A nanobody against a bacterial abortive phage infection protein

The site on this bacterial abortive phage infection protein posed a problem of mixed chemistry. Its helices, strands and loops carried both nonpolar side chains and charges of either sign, and covering the first can mean stripping water from the second. All structures and binding changes described here were predicted, and none was measured.

Target sequence: MNKELIEFASEHNGVITSRDVTHIGIPRVYLTRMVESGELNRVQSGVYVLPGTVLDEFAEIHFRCPKGVYSHGTALYLHDLSDRTPLKYTVTLPSSYNATHLLSVENLEIKKSIPVIYAAGITTIASPNGFIVPVYNIEKSICDVVRNKDKMDYQVVTDALKSFSKRPDKNLTRLMEYAKMLRIESAIRTYFEVLL

Starting nanobody sequence: QVQLQESGGGLVQAGGSLRLSCAASGSIYEVWMMGWYRQAPGKQRELVAAIFEDGIPAYANSVKGRFTISRDNAANTVYLQMNSLKPEDTAVYYCNVIVEPRPGYLAEYWGQGTQVTVSS

Predicted starting complex, target first:
């Protein structure tokens, strides 16, 4: 049992959760015993790591809020469209989601979207320490920050648009799809006509 | 690692109905979200409908009241019942799924698309 759990954690960036052991059919008491023996460290409720494994803040927030999709300035940072480390980590949740349990999480900013907007453009990315977390793709992230520009640092928005315009992997059709959904088509078009 | 099997497209007269299905198979702990996008000729791909793991649906305004999304969790299959079809609904419909192959880990998959043609 301990060897199986160590192998599982090694295959998952040094992380194993209470949900993981339940899913694979191993009693959770083994996690407690392995913490007592020093084979695992408990880093938050239900989350355990191999010795030497360090969660970054992106992974810590993701394990607390699995349905939260990194958005806005945080998504820009994860995509290398911004150099600025976020002061607050921004996630988007469906408007129907009860986020009351997250109000105590410091440095977390929660955005709400209607379900169809929340669903569009979800993908995954590696955090700085290599943990896979949910994020909006670059096109959706650009649309998010253009829509929210009045509440964001203008230089962050402008720099992200310039960086995006130089990306060989950008998809302008997808960008305009999201811009239509968010009702910002003319704002997006104006920015690219001025900056390109 | 996850495979999508789409079916149910075709040609139908205006006012008619079609039912699309998309079955996800492979290493799946939980299906986080399933849905359809569509792309009409000369237009951009748009989200049509999505359904979350708890069964809560989301619909584009253009299809509310006419389309119904549902899922069979045991079969990891999503259905789109399309009623009162209009020529404007003519498009290639793409299944899109976001799954947890393992708890807390996400992966996204797209189907190859199925043609829906609505004749007037």
């Amino acid at each position: 049992m301990n060897k199986e759990l160590i192998e599982f954690a090694s295959e998952h960036n040094g992380v194993i959760t209470s949900r993981d052991v339940t899913h694979i059919g191993i009693p959770r008491v083994y996690l407690t015993r392995m913490v007592e023996s020093g084979e695992l460290n408990r880093v938050q409720s239900g989350v355990y790591v191999l010795p030497g494994t360090v969660l970054d803040e992106f992974a810590e927030i993701h394990f607390r809020c699995p349905k939260g999709v990194y958005s806005h300035g945080t998504a820009l940072y994860l995509h290398d469209l911004s150099d600025r480390t976020p002061l607050k980590y921004t996630v988007t949740l469906p408007s129907s989601y009860n986020a009351t349990h997250l109000l105590s999480v410091e440095n977390l900013e929660i955005k709400k979207s209607i379900p169809v907007i929340y669903a569009a453009g979800i993908t995954t990315i590696a955090s700085p320490n290599g943990f896979i977390v949910p994020v909006y793709n670059i096109e959706k992230s650009i649309c998010d920050v253009v829509r929210n520009k009045d509440k964001m640092d203008y230089q962050v928005v402008t720099d992200a648009l310039k960086s995006f315009s130089k990306r060989p992997d950008k998809n302008l059709t997808r960008l305009m799809e999201y811009a239509k959904m968010l009702r910002i088509e003319s704002a997006i078009r104006t920015y690219f006509e001025v900056l390109l | 690692q996850v495979q999508l099997q789409e079916s149910g497209g075709g040609l139908v007269q205006a006012g008619g109905s079609l039912r699309l299905s998309c079955a996800a198979s492979g290493s799946i702990y939980e299906v986080w979200m399933m849905g359809w996008y569509r792309q009409a000729p000369g237009k951009q791909r748009e989200l049509v409908a999505a359904i979350f793991e708890d069964g809560i649906p989301a619909y584009a305004n253009s299809v509310k009241g006419r389309f119904t999304i549902s899922r069979d969790n045991a079969a990891n299959t999503v259905y789109l019942q399309m009623n009162s079809l209009k020529p404007e609904d003519t498009a290639v419909y793409y299944c899109n799924v976001i799954v947890e192959p393992r708890p807390g880990y996400l992966a996204e998959y797209w189907g190859q698309g199925t043609q829906v043609t609505v004749s007037s």

Residues are numbered sequentially along each chain, without an antibody numbering scheme. Every edit was made to the nanobody, and each step was compared with the parent, the best design up to that point.

Step 1. I28F, in CDR1, left computed binding about the same, and the parent stayed. Neither isoleucine nor phenylalanine touched the target steadily, so the ring probably had nothing to cover.

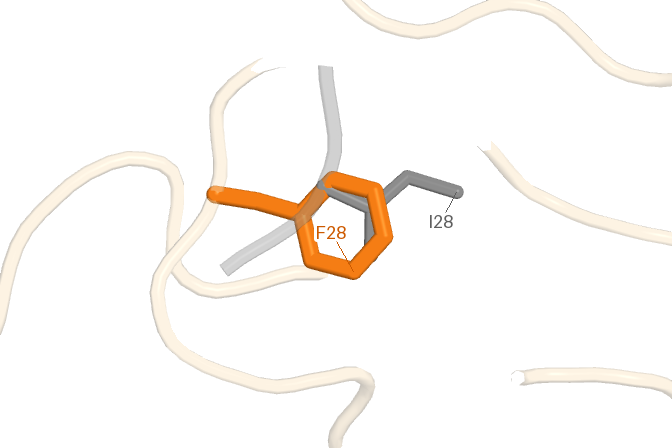
I28F is shown with no target residue close enough to draw; close-ups use gray for the old side chain, orange for the new and blue for the target. Here and below, any dashes link polar atoms that lie close in one sampled model; a bond that most other predictions lack is treated as absent in the text.

Step 2. F52Y, in CDR2, was disfavored by the calculation and dropped. Phe52 had packed against target Pro115 and Tyr118, whereas the tyrosine variant could not be docked with confidence. An added hydroxyl may be costly against this largely nonpolar patch.

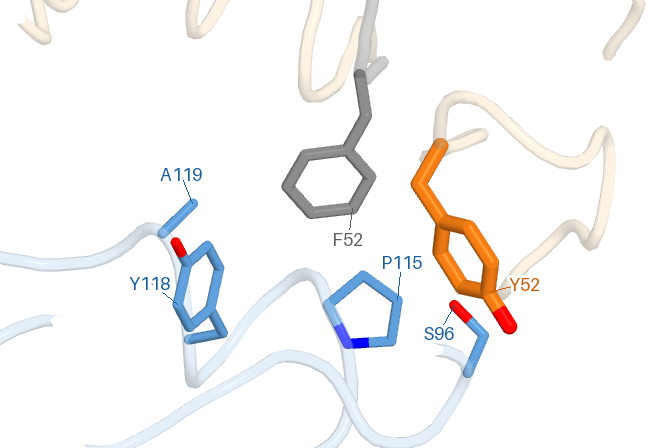
F52Y is shown with target Ser96, Pro115, Tyr118 and Ala119.

Step 3. With P103D, in CDR3, computed binding went up, giving a new parent. Pro103 had rested on target Arg19 and His23. Asp103 lay near target Glu11, a like charge that cannot explain the gain. The binder shifted, however: its Tyr29 gained a hydrogen bond to target Asp20, its Trp32 reached target Pro134, and its Tyr105 met target Asn13. Removing proline's backbone constraint may have allowed this reseating.

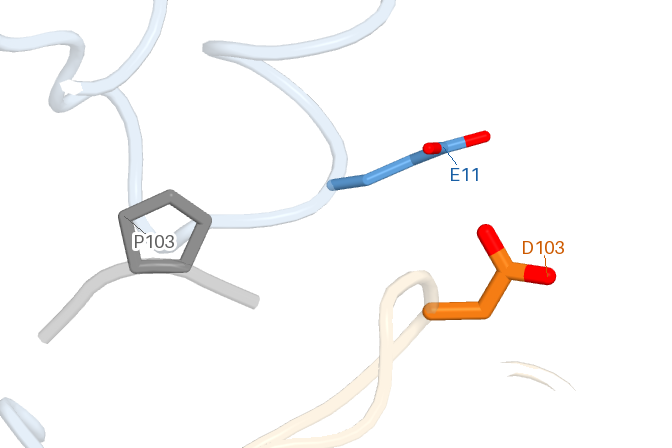
P103D is shown with target Glu11, the old binder laid onto the new pose.

Step 4. Y29S, in CDR1, sent computed binding sharply down and was discarded. Tyr29 had packed on target Arg19 and His23 while hydrogen-bonding to target Asp20. With serine, no reliable pose emerged, perhaps because so small a side chain offered this parent too little packing surface.

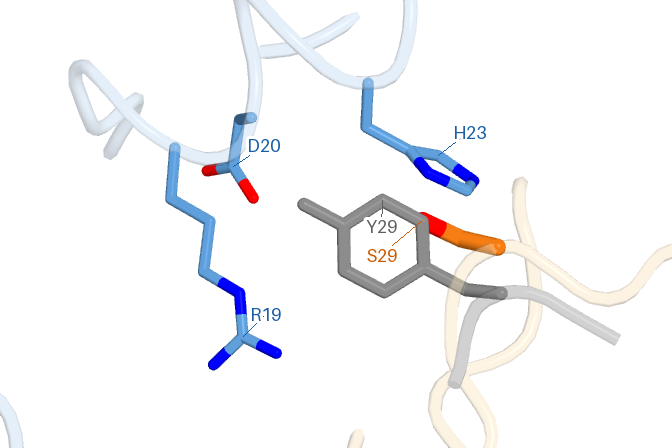
Y29S is shown with target Arg19, Asp20 and His23.

Step 5. The calculation disfavored A58W, in CDR2, and the parent stayed. Ala58 had touched target Pro115 and Val116, but tryptophan kept only Pro115. The pose moved, gaining some contacts while separating binder Trp32 from target Pro134 and binder Tyr105 from target Asn13. The bulky indole may have levered the binder out of position.

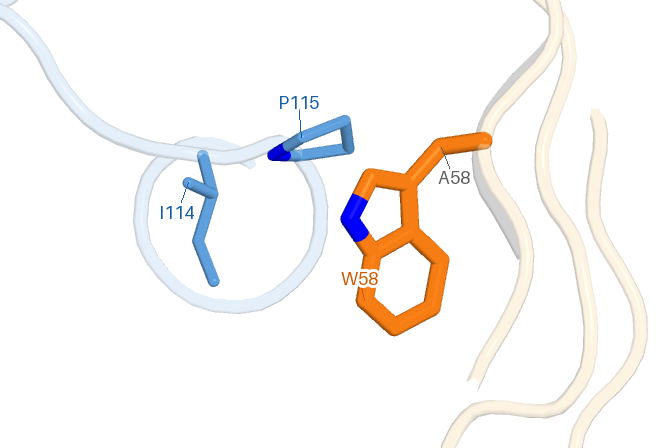
A58W is shown with target Ile114 and Pro115, the old binder laid onto the new pose.

Step 6. Y59M, in CDR2, made little difference to computed binding and was not kept. Tyrosine had only grazed target Val116, and methionine found no steady partner. A new salt bridge from binder Glu30 to target Lys67 brought no evident net benefit.

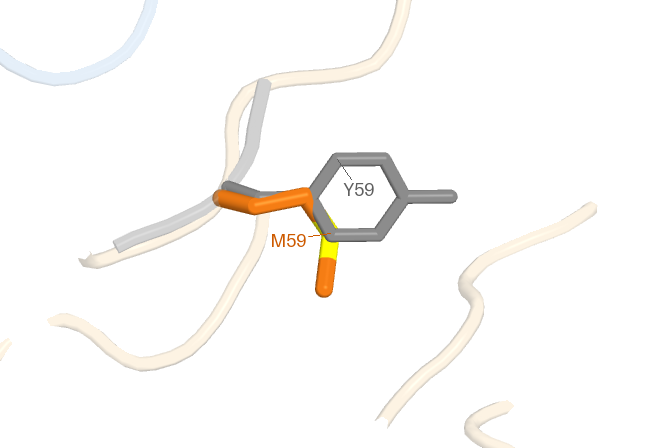
Y59M is shown with no target residue close enough to draw.

Step 7. Computed binding went down with M33L, in CDR1, so methionine stayed. In this parent's pose, neither side chain made steady contact with the target, and the contacts leave the loss unexplained.

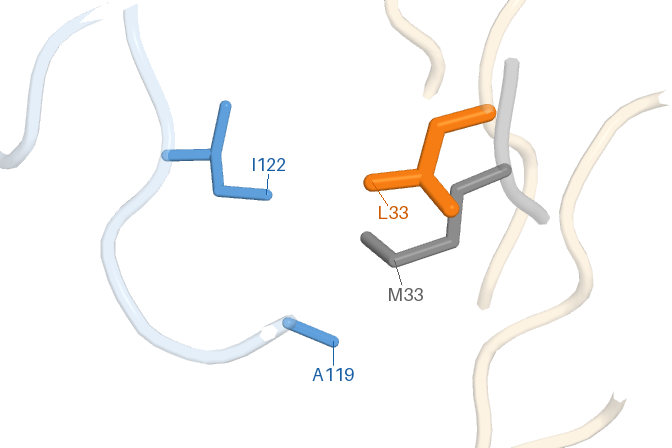
M33L is shown with target Ala119 and Ile122.

Step 8. W32F, in CDR1, was strongly favored by the calculation and became the parent. Tryptophan had packed on target Lys67 and Pro134; phenylalanine kept both and added target Val69 and Ile122. Binder Tyr105 also gained packing on target His12. The smaller, wholly nonpolar ring probably settled more fully among the aliphatic side chains.

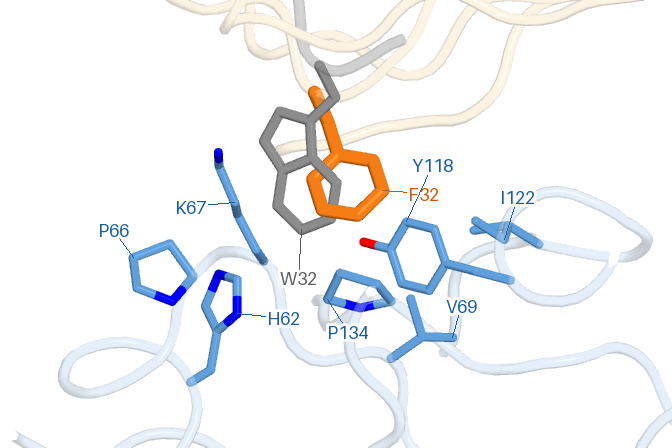
W32F is shown with target Lys67, Val69, Ile122 and Pro134.

Step 9. R102Y, in CDR3, drove computed binding far down and was set aside. Arg102 had made a backbone hydrogen bond to target His12, whereas Tyr102 packed on target His23. The pose shifted, taking binder Tyr29 off target Phe8 and Asp20, and binder Phe32 off target Val69. In this parent, the new ring contact apparently came at the expense of more useful ones.

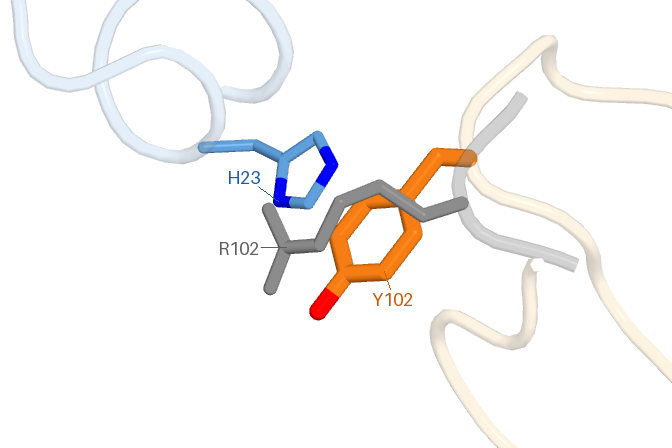
R102Y is shown with target His23, the old binder laid onto the new pose.

Step 10. R102F was heavily disfavored by the calculation, and arginine stayed. This ring also traded the backbone bond to target His12 for packing on target His23, while binder Phe32 lost target Val69, Ile122 and Pro134. Tyrosine's hydroxyl was therefore unlikely to have caused the previous loss.

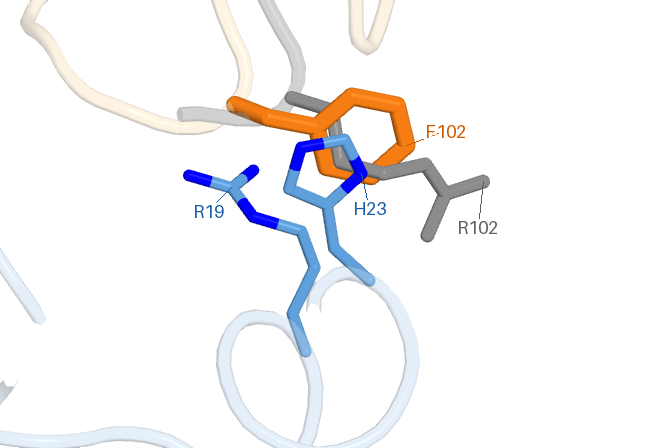
R102F is shown with target Arg19 and His23.

Step 11. I56L, in CDR2, raised computed binding and was carried forward. Isoleucine had only brushed target Ser96, but leucine packed on target Pro94, and binder Leu106 gained target Ile132. Moving the branch away from the backbone plausibly brought nonpolar surface within reach of the proline ring.

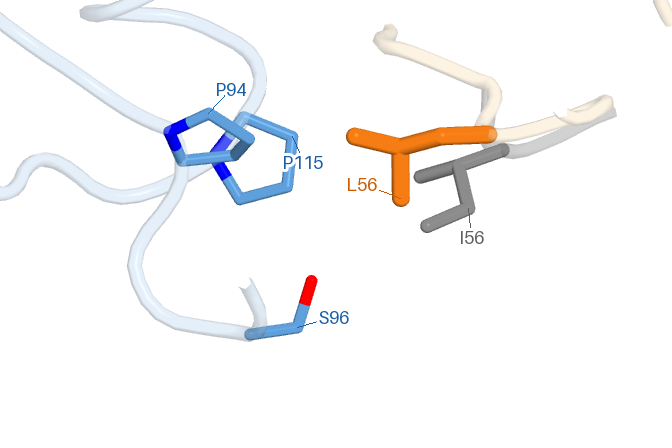
I56L is shown with target Pro94, Ser96 and Pro115.

Step 12. P57I/R102Y, spanning CDR2 and CDR3, was favored by the calculation, and both edits entered the parent. Ile57, like the proline, scarcely met target Pro115, but neighboring Leu56 now packed on target Pro115 and Tyr118, and framework Gln44 reached target Arg174. This time Tyr102 preserved the backbone bond to target His12. Neither edit can be credited alone, since R102Y had been tried singly only before I56L. The contrast suggests that the ring's effect depended on its surroundings.

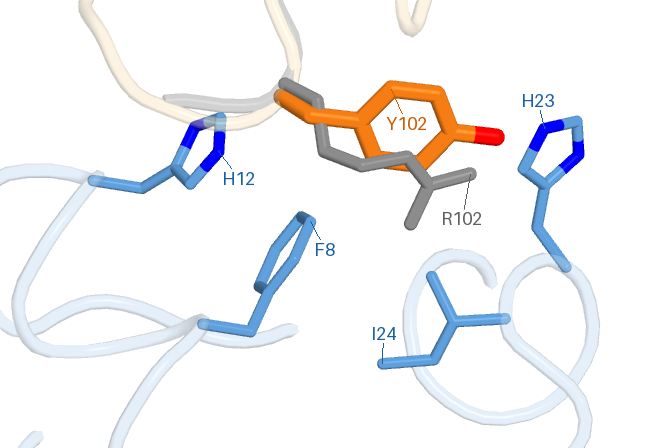
R102Y, made together with P57I, is shown with target Phe8, His12, His23 and Ile24.

Step 13. Y105H, in CDR3, left computed binding essentially level and was not adopted. Tyrosine had packed on target His12, Asn13 and Ile132; histidine retained only Ile132. The smaller ring seemed to suffice, suggesting that the lost contacts contributed little.

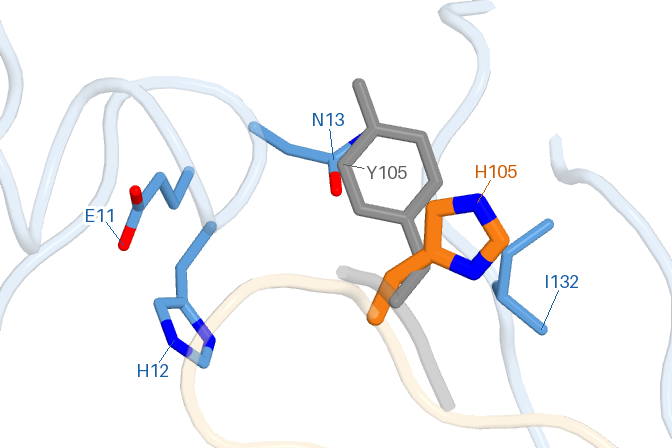
Y105H is shown with target His12, Asn13 and Ile132.

Step 14. E53R, in CDR2, was neither favored nor disfavored by the calculation, and the parent stayed. Glu53 had formed salt bridges with target Arg19 and Lys67, whereas arginine put a like charge near Arg19. Binder Asp54 took over the bridge to Lys67, which may have cushioned the charge reversal.

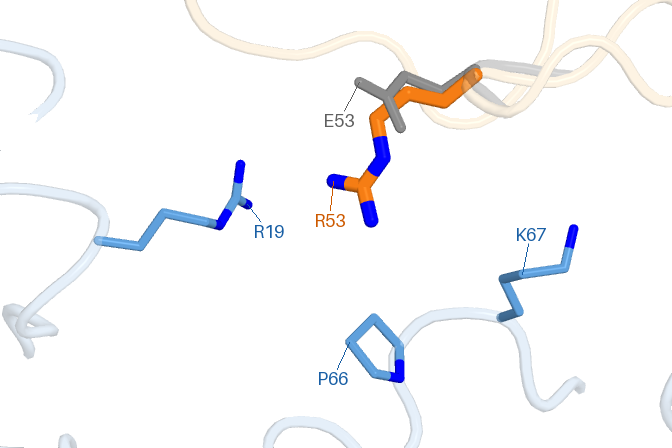
E53R is shown with target Arg19, Pro66 and Lys67.

Step 15. Computed binding hardly moved with Y29T, which was not kept. Threonine held on to target Phe8 but gave up tyrosine's contacts with target Asp20 and His23. Meanwhile binder Tyr102 packed on Phe8 and hydrogen-bonded to target Glu4, possibly compensating. Serine had been tried in a parent without Tyr102, so its different outcome need not reflect threonine's extra methyl.

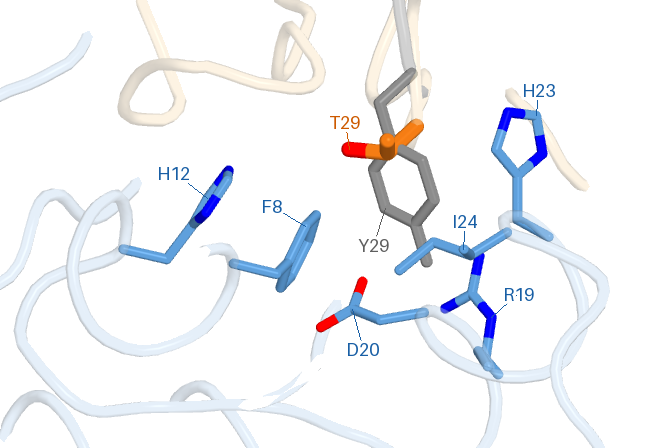
Y29T is shown with target Phe8, Asp20 and His23.

Step 16. E30Y, in CDR1, produced no clear change in computed binding, and glutamate stayed. A salt bridge with target Arg19 gave way to ring packing on the same residue, and binder Asp54 replaced Glu53 as the partner of target Lys67. Arginine can pair with either a carboxylate or an aromatic face, which may explain the even exchange.

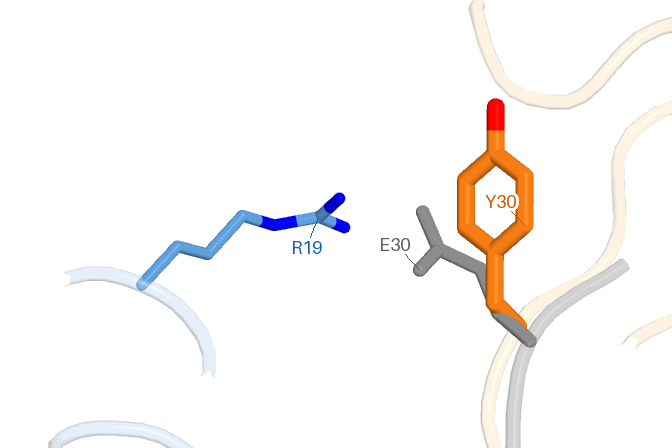
E30Y is shown with target Arg19.

Step 17. With L56V/D103R, in CDR2 and CDR3, computed binding fell steeply, and the parent stayed. Valine kept target Pro115 but lost Pro94 and Tyr118. Where Asp103 had skimmed target Glu11 and His12, arginine packed on target Phe8 and His12, bonded to the backbone of target Val15 and formed a salt bridge with target Asp20. Yet the pose shifted, pulling binder Phe32 off target Lys67 and Pro134. The lost packing probably outweighed the new bonds, though neither edit can be blamed alone.

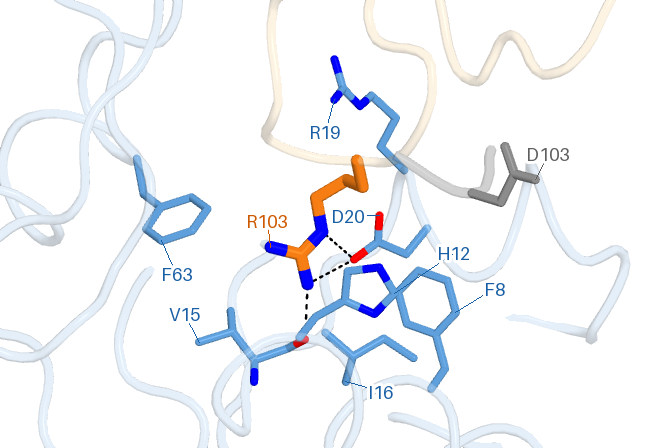
D103R, made together with L56V, is shown with target Phe8, His12, Val15 and Asp20, the old binder laid onto the new pose.

The best design overall came from step 12 and carried W32F/I56L/P57I/R102Y/P103D. Its computed binding was far above that of the starting nanobody, and its interface was predicted with confidence.

Final sequence: QVQLQESGGGLVQAGGSLRLSCAASGSIYEVFMMGWYRQAPGKQRELVAAIFEDGLIAYANSVKGRFTISRDNAANTVYLQMNSLKPEDTAVYYCNVIVEPYDGYLAEYWGQGTQVTVSS

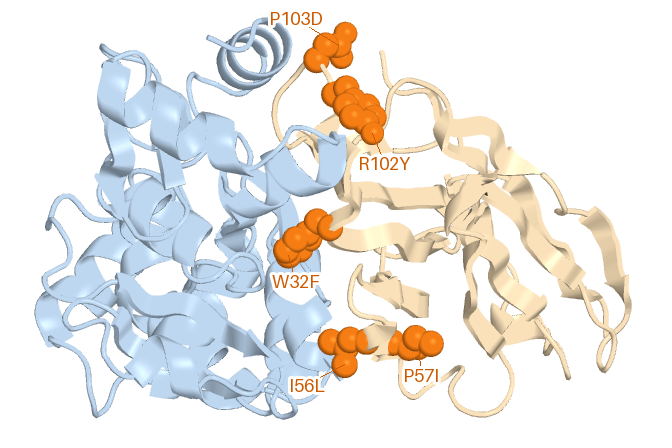
The final complex is shown with the target pale blue, the binder pale orange and the side chains that differ from the start as orange spheres.

For this target, the predictions favored well-fitted nonpolar packing: binder Phe32 against target Lys67, Ile122 and Pro134, binder Phe52 against target Tyr118, Ala119 and Ile122, and binder Leu56 against target Pro94, Pro115 and Tyr118. They also preferred alanine at binder position 58, methionine at 33 and aspartate over proline at 103. Tyr102 was favored only in a design with Leu56 and Ile57, where it kept its backbone bond to target His12. Binder positions 30, 53 and 105 were more forgiving, and 29 accepted tyrosine or, in that same design, threonine.

The predictions argued against a hydroxyl on the ring at binder position 52, tryptophan at 32 or 58, serine at 29, and Val56 combined with Arg103. More broadly, they disfavored new contacts gained at the cost of the packing around binder position 32.